Interviewer: The target is a bacterial nucleotidyltransferase: MKLDLSSFERALAALDRGLVRAAGAPGDEELRDACIQRFEFTFELAWKMLKRRLESDLPNPQEVDTMSYRGLIRTGAEQGLIDNVSAWFVYRDKRNLTSHTYDAAKAQEVFGVLADFARDARTLLQRLTQRGASDA

The starting binder is a nanobody, numbered sequentially along its chain rather than by an antibody scheme: QVQLVESGGGLVQAGGSLRLSCAASGFSSSGYVTAWYRQAPGKEREWVAAIGNDGSDTKYADSVKGRFTISRDNAKNTVYLQMNSLKPEDTAVYYCYVTTHNQYWGQGTQVTVSA

In silico complex, binder last:
Amino acid sequence: MKLDLSSFERALAALDRGLVRAAGAPGDEELRDACIQRFEFTFELAWKMLKRRLESDLPNPQEVDTMSYRGLIRTGAEQGLIDNVSAWFVYRDKRNLTSHTYDAAKAQEVFGVLADFARDARTLLQRLTQRGASDA
Amino acid sequence: QVQLVESGGGLVQAGGSLRLSCAASGFSSSGYVTAWYRQAPGKEREWVAAIGNDGSDTKYADSVKGRFTISRDNAKNTVYLQMNSLKPEDTAVYYCYVTTHNQYWGQGTQVTVSA
């Protein structure tokens, strides 16, 4: 089964462009907030695509379907899709903070992980793409 | 722990070229969004160029567009700034900049362009 990664790829590309712009404008709160919003979308797409890949690859898709986020990330690591489990737990914690980023300190806390997240999400996208190529 | 080390600065005549390097160490992995800034004597530090973590996204200040090229080699965790057609106005200390949960600056490398 071929997994459609196009939304994940587009969201990640938009996040990457935002981070490049923000690197040229430190302290621009509007650029920071735009990057946080793009992180929200990209994070949601990343773990959903991981979940769908695991449902396709593993013998019991119903077991994957009921996994917690932490279970999903650990299983992704067992399958060679995720390298750093603890980082992906941090990304979820920061995703949960995004409803509080009207507070500048919280916004900066979330923003501070976005470059790391974008890199790890790119690795995941590449691995998901490679697994999709073998589906042929 | 985290270090950014710039190199490649020097004295060059107008119209000449230099290539700056920014070597990064102490980050958890390769491929960080990186920018070059510069500061001329008596002026504010100004942005020059930025590159995304995989090198596919780049952006330049208007004053250097078409003359400077930013690139990266993630195997070496190094970002480059190729500076062509240099002008005396490009004379400055050039700084490498990475932002993650903190802001990291290198020590700077001097570029001097003589008329």
């Amino acid at each position: 089964m071929k997994l459609d990664l196009s939304s994940f790829e587009r969201a990640l590309a938009a996040l990457d462009r935002g981070l490049v712009r923000a690197a040229g404008a430190p302290g621009d709160e509007e650029l920071r907030d735009a990057c946080i919003q793009r992180f929200e979308f990209t994070f949601e797409l990343a773990w959903k695509m991981l979940k769908r890949r695991l449902e396709s690859d593993l013998p019991n898709p119903q077991e994957v379907d009921t996994m917690s986020y932490r279970g999903l990330i650990r299983t992704g690591a067992e399958q060679g899709l995720i390298d750093n489990v603890s980082a992906w737990f941090v990304y979820r914690d920061k995703r949960n903070l995004t409803s509080h980023t009207y507070d500048a300190a919280k916004a900066q806390e979330v923003f501070g992980v976005l470059a790391d997240f974008a890199r790890d999400a790119r690795t995941l996208l590449q691995r998901l793409t490679q697994r999709g190529a073998s589906d042929a | 722990q985290v270090q950014l080390v710039e190199s490649g600065g020097g004295l060059v005549q107008a119209g000449g070229s230099l290539r700056l390097s920014c070597a990064a160490s102490g980050f958890s992995s390769s491929g960080y969004v990186t920018a070059w800034y510069r500061q001329a004597p008596g002026k504010e530090r100004e942005w020059v160029a930025a590159i995304g973590n995989d090198g596919s996204d780049t952006k330049y200040a208007d004053s250097v567009k078409g003359r400077f090229t930013i690139s990266r080699d993630n195997a070496k965790n190094t970002v480059y700034l190729q500076m062509n057609s240099l002008k005396p106005e490009d004379t400055a200390v050039y700084y490498c900049y990475v932002t993650t949960h903190n802001q990291y600056w290198g020590q700077g490398t001097q570029v001097t362009v003589s008329a």

Where do they meet?

Designer: All structures and outcomes here are computed predictions, plausible but unconfirmed by measurement. The site covers two helical stretches of the target, D16 to G24 and Q108 to R119, plus loop residues A25 and P26.

In the binder's CDR1, S29 hydrogen-bonds to target R119, V33 rests on L19 and V20, and A35 on A23. Framework Y37 hydrogen-bonds to the target's A23 backbone and lies against P26, while framework W47 covers G24. In CDR2, K59 leans on target R21, and D54 and D57 sit near target D16. In CDR3, Y97 presses against target A23 and P26.

Interviewer: The first round is D54P, removing a negative charge near the target's negative D16. Is that beneficial, detrimental or neutral?

Designer: Detrimental, by prediction. No reliable pose emerges, so contacts cannot explain it. Proline's restricted backbone may cost CDR2 more than relieving the repulsion gains.

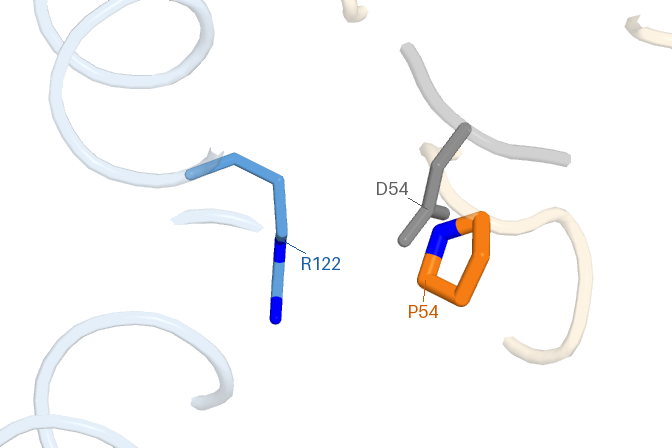
D54P near target R122, with the old side chain gray, the new one orange and target residues blue. These views use one predicted model apiece and draw its polar contacts as dashes; the text follows the consensus of the predictions, so the two can differ.

Interviewer: Binder A50, in CDR2, grazes target V20 and A23. Does A50I improve binding?

Designer: No, predicted binding is worse. The binder's placement becomes uncertain, perhaps because a branched side chain crowds the helix.

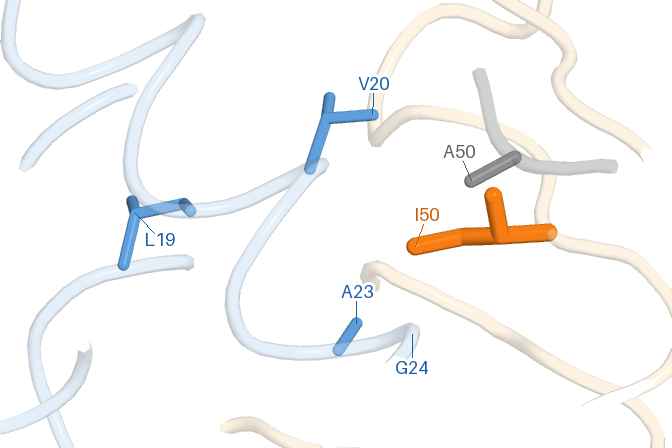
A50I beside target L19, V20, A23 and G24.

Interviewer: Is the binder improved by A50L, at that same light contact?

Designer: It appears not; modelled binding worsens, again without a dependable pose. Leucine branches farther from the backbone than isoleucine, so their shared bulk is the likelier problem. The starting sequence remains the working design.

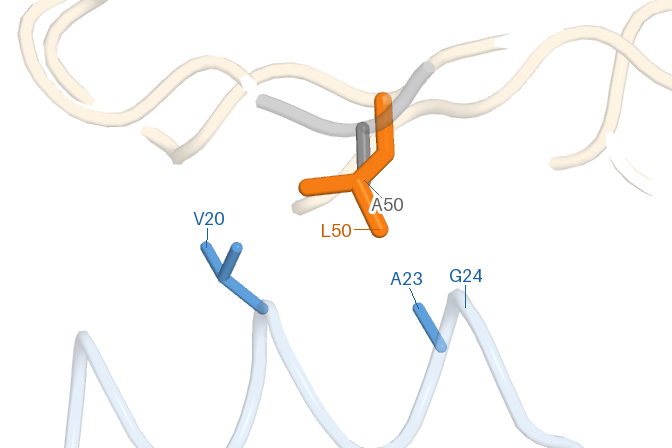
A50L beside target V20, A23 and G24.

Interviewer: Binder T34 in CDR1 has no consistent target contact, and T100 in CDR3 brushes target F111 and G112. Does T34A/T100A make the binder stick better?

Designer: Yes, predicted binding improves greatly, and both edits enter the working design. A34 still has no consistent contact, and A100 only skims G112. Binder V33 takes over from A35 in packing against target A23. These small shifts hardly explain the gain. Smaller side chains may let the loops settle better, but neither edit can be credited alone.

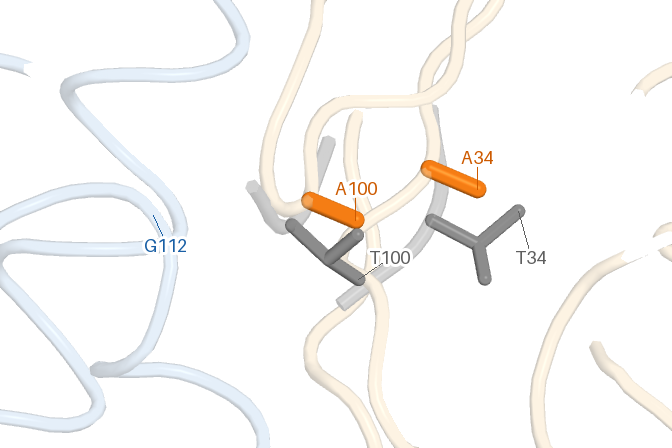
T34A/T100A, with target G112.

Interviewer: Next is G31N/I51L. Binder G31 in CDR1 lightly touches target A115, D116 and R119, and I51 in CDR2 just reaches V20. A gain or a loss?

Designer: Seemingly a large loss, with no trustworthy pose predicted. Asparagine could crowd the helix, or leucine could disturb the support for CDR2; the pair leaves the cause open.

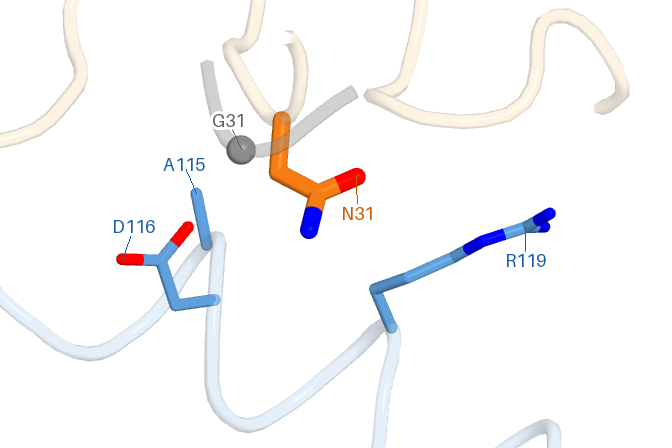
G31N beside target A115, D116 and R119.

Interviewer: Binder G52 in CDR2 has a glancing contact with target V20. Which label fits G52V: beneficial, detrimental or neutral?

Designer: Strongly detrimental, as computed. No clear binding arrangement remains. The position may need glycine's tiny size, or a backbone shape that valine adopts poorly.

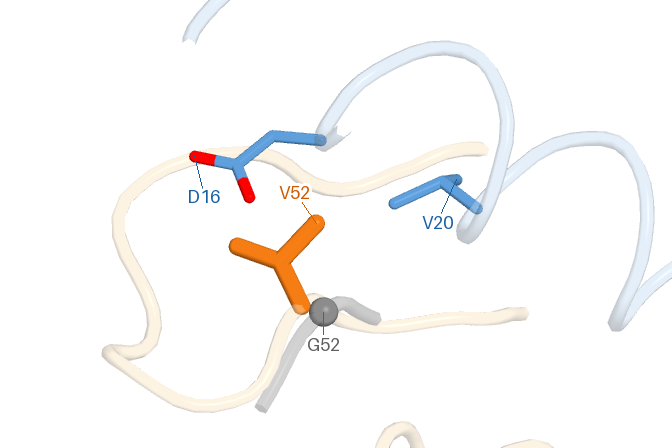
G52V beside target D16 and V20.

Interviewer: Binder A35 now only grazes target A23. Does A35V improve binding?

Designer: No, it makes predicted binding far worse and leaves the pose unresolved. A light contact need not mean spare room, and two extra methyl groups may simply not fit.

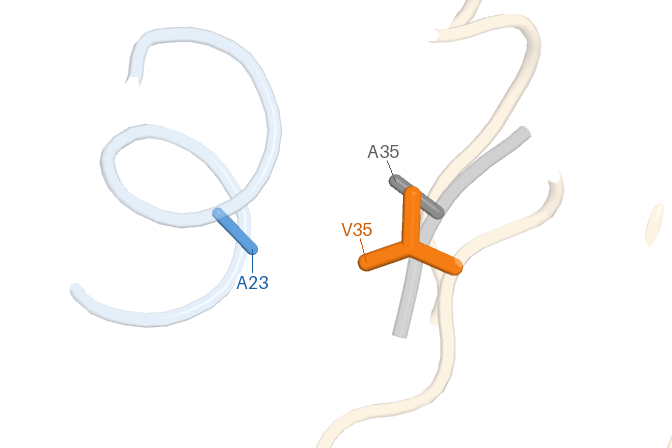
A35V beside target A23.

Interviewer: Binder S30 in CDR1 brushes target R119. Is the design improved by S30P?

Designer: It appears not; expected binding worsens. Proline makes no lasting target contact. Binder V33 loses its packing with target A23, Y97 its packing with P26, and N53 a hydrogen bond to the A115 backbone, while binder D54 approaches the like-charged D16. Such scattered changes suggest that a stiffer CDR1 shifts the whole binder.

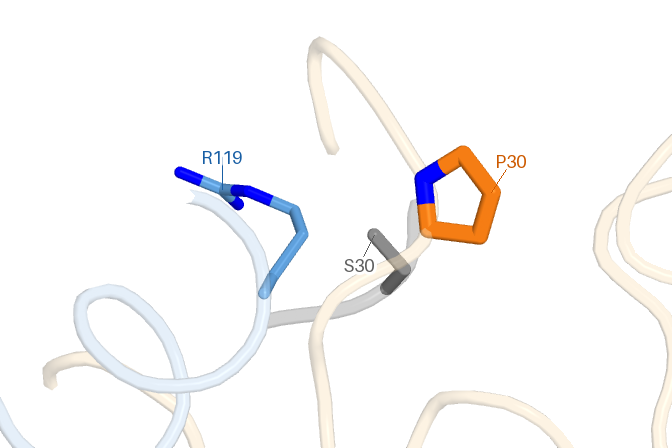
S30P near target R119.

Interviewer: Binder H101 in CDR3 skims target Q108 and G112. Does H101K make it hold on better?

Designer: Yes, modelled binding improves, and H101K joins T34A/T100A in the working design. K101 forms a backbone-to-backbone hydrogen bond with target G112, although binder D54 comes near target D16. Since the new bond uses the main chain, lysine probably helps by letting the loop sit differently.

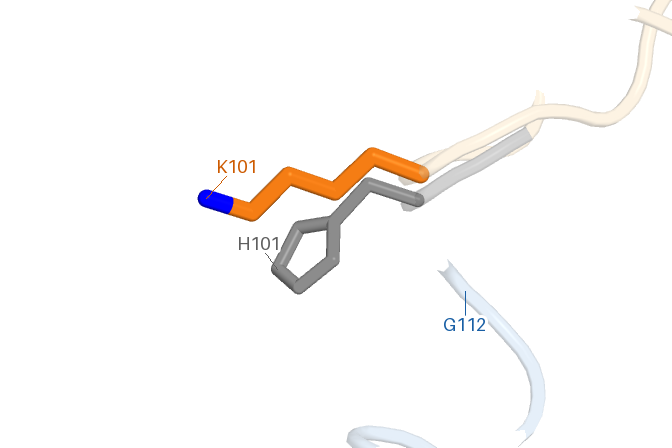
H101K beside target G112.

Interviewer: G31A returns to the binder glycine that lightly touches target A115, D116 and R119. Gain or loss?

Designer: A predicted gain, so it is carried forward. A31 nestles against all three, and its backbone hydrogen-bonds to D116. Binder S29 gains a backbone hydrogen bond to target R119, and binder D54 leaves D16, though binder N53 loses its bond to A115. One methyl group seems to fill a shallow space. Asparagine may have been too large for it, but that edit came with I51L.

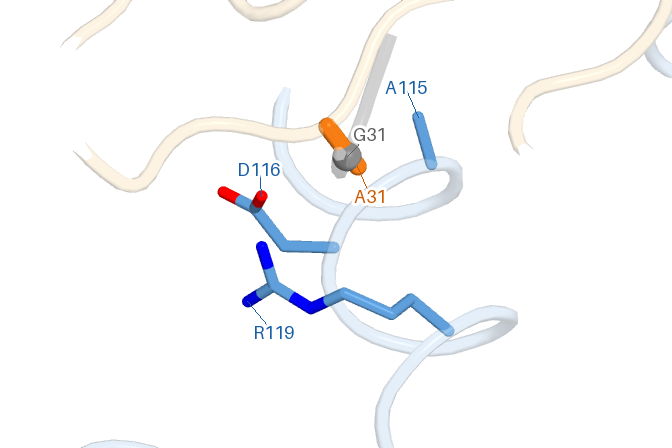
G31A beside target A115, D116 and R119.

Interviewer: Binder S30 now grazes target D116 and R119. Is S30R beneficial, detrimental or neutral?

Designer: Neutral in the predictions, so serine stays. Arginine forms a salt bridge with target D120 and a hydrogen bond to target Y91, lies against D116, and bonds to it through its own backbone. But it also brings positive charge near target R119, and binder S29 loses its backbone bond there. The gains and costs plausibly cancel.

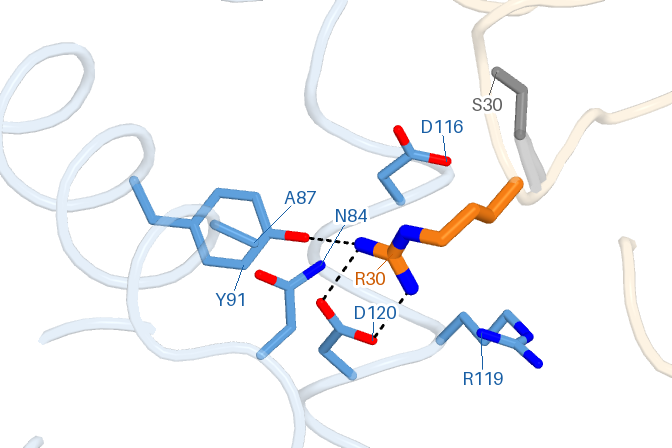
S30R among target N84, A87, Y91, D116, R119 and D120.

Interviewer: Binder S29 hydrogen-bonds to target R119 through its backbone. Does S29G improve binding?

Designer: No, it is predicted to be roughly neutral and is not kept. Glycine makes the same bond, which needs no side chain.

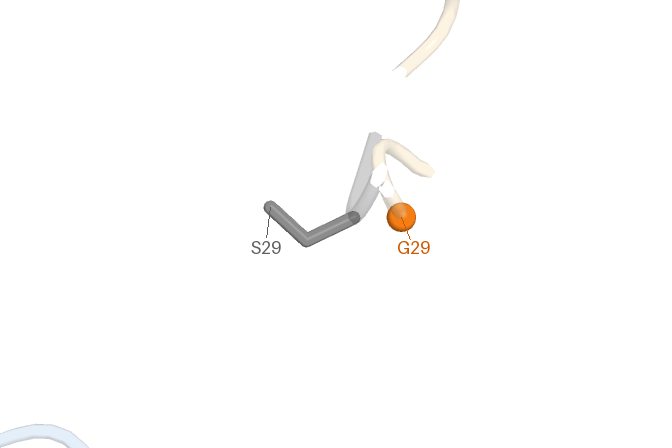
S29G, with no target residue close enough to be drawn.

Interviewer: Binder Y97 rests against target A23 and P26. Is the design improved by Y97V?

Designer: It appears not; computed binding worsens sharply. Valine keeps no steady contact with the target. Binder A31 loses its bond to target D16's counterpart on the other helix, D116, and binder V33 its packing with V20, while S29 swaps its backbone bond to R119 for a side-chain one. Tyrosine's long aromatic side chain probably braces the wider interface across a gap valine cannot span.

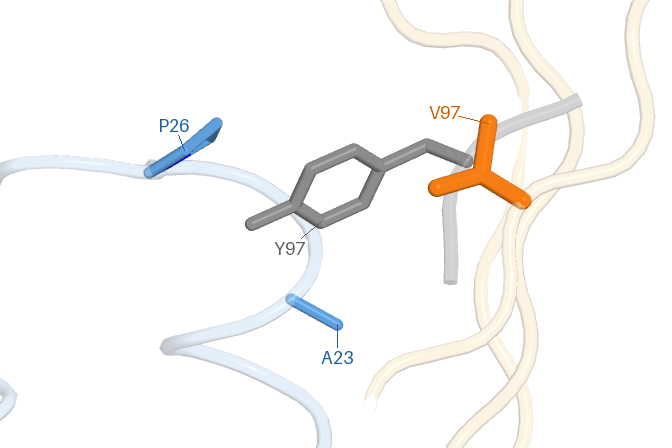
Y97V beside target A23 and P26.

Interviewer: In CDR1, Y32 just reaches target A115, and A35 just reaches A23. Does Y32I/A35M make the binder stick better?

Designer: No, predicted binding is much worse, with no convincing pose. Crowding at position 35 would agree with A35V, but losing the ring at 32 could also matter.

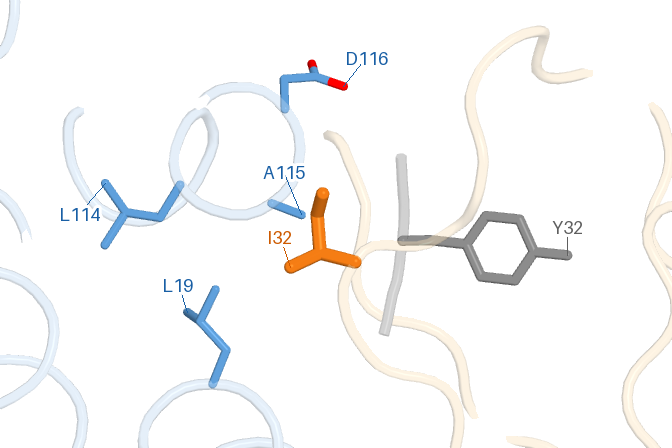
Y32I laid onto the earlier design's pose, with target L19, L114, A115 and D116.

Interviewer: S29T again replaces the binder serine whose backbone bonds to target R119. A gain or a loss?

Designer: Seemingly a wash for predicted binding, so serine remains. The bond persists with threonine as it does with glycine, suggesting that the backbone does the work here.

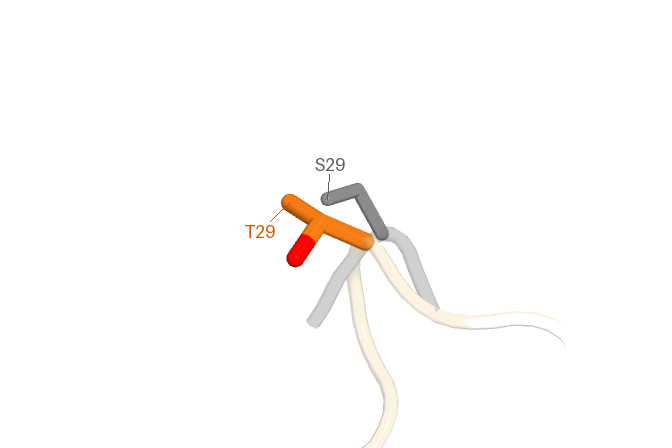
S29T, with no target residue near enough to show.

Interviewer: Which design comes out best overall?

Designer: The one carrying G31A/T34A/T100A/H101K, predicted to bind far better than the start, with a confidently modelled interface: QVQLVESGGGLVQAGGSLRLSCAASGFSSSAYVAAWYRQAPGKEREWVAAIGNDGSDTKYADSVKGRFTISRDNAKNTVYLQMNSLKPEDTAVYYCYVTAKNQYWGQGTQVTVSA

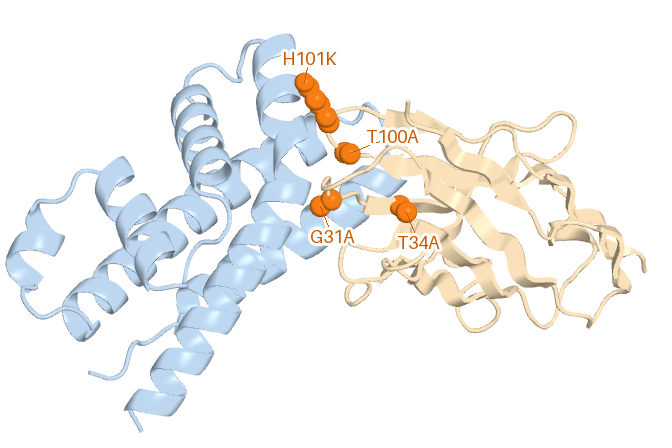
The whole final complex, with the target pale blue, the binder pale orange and side chains that differ from the start as orange spheres.

Interviewer: What does this target want from a binder?

Designer: The predictions favor aromatic side chains around target A23, G24 and P26, supplied by binder Y37, W47 and Y97, though only Y97 is probed by an edit. Binder V33 provides hydrophobic contact with target L19 and V20, and K59 lies against R21. Along the other helix, they favor alanine at binder position 31, lysine over histidine at 101, and backbone hydrogen bonds from 29 and 31 to target R119 and D116. Serine, glycine and threonine all serve at 29, and alanines at 34 and 100 are favored as a pair.

They disfavor added bulk at binder positions 35, 50 and 52, proline at 30 or 54, and shrinking Y97 to valine. Extra polar contacts from arginine at 30 bring no net predicted benefit. The favored binder keeps small residues close to the helices and aromatic ones around the target's loop.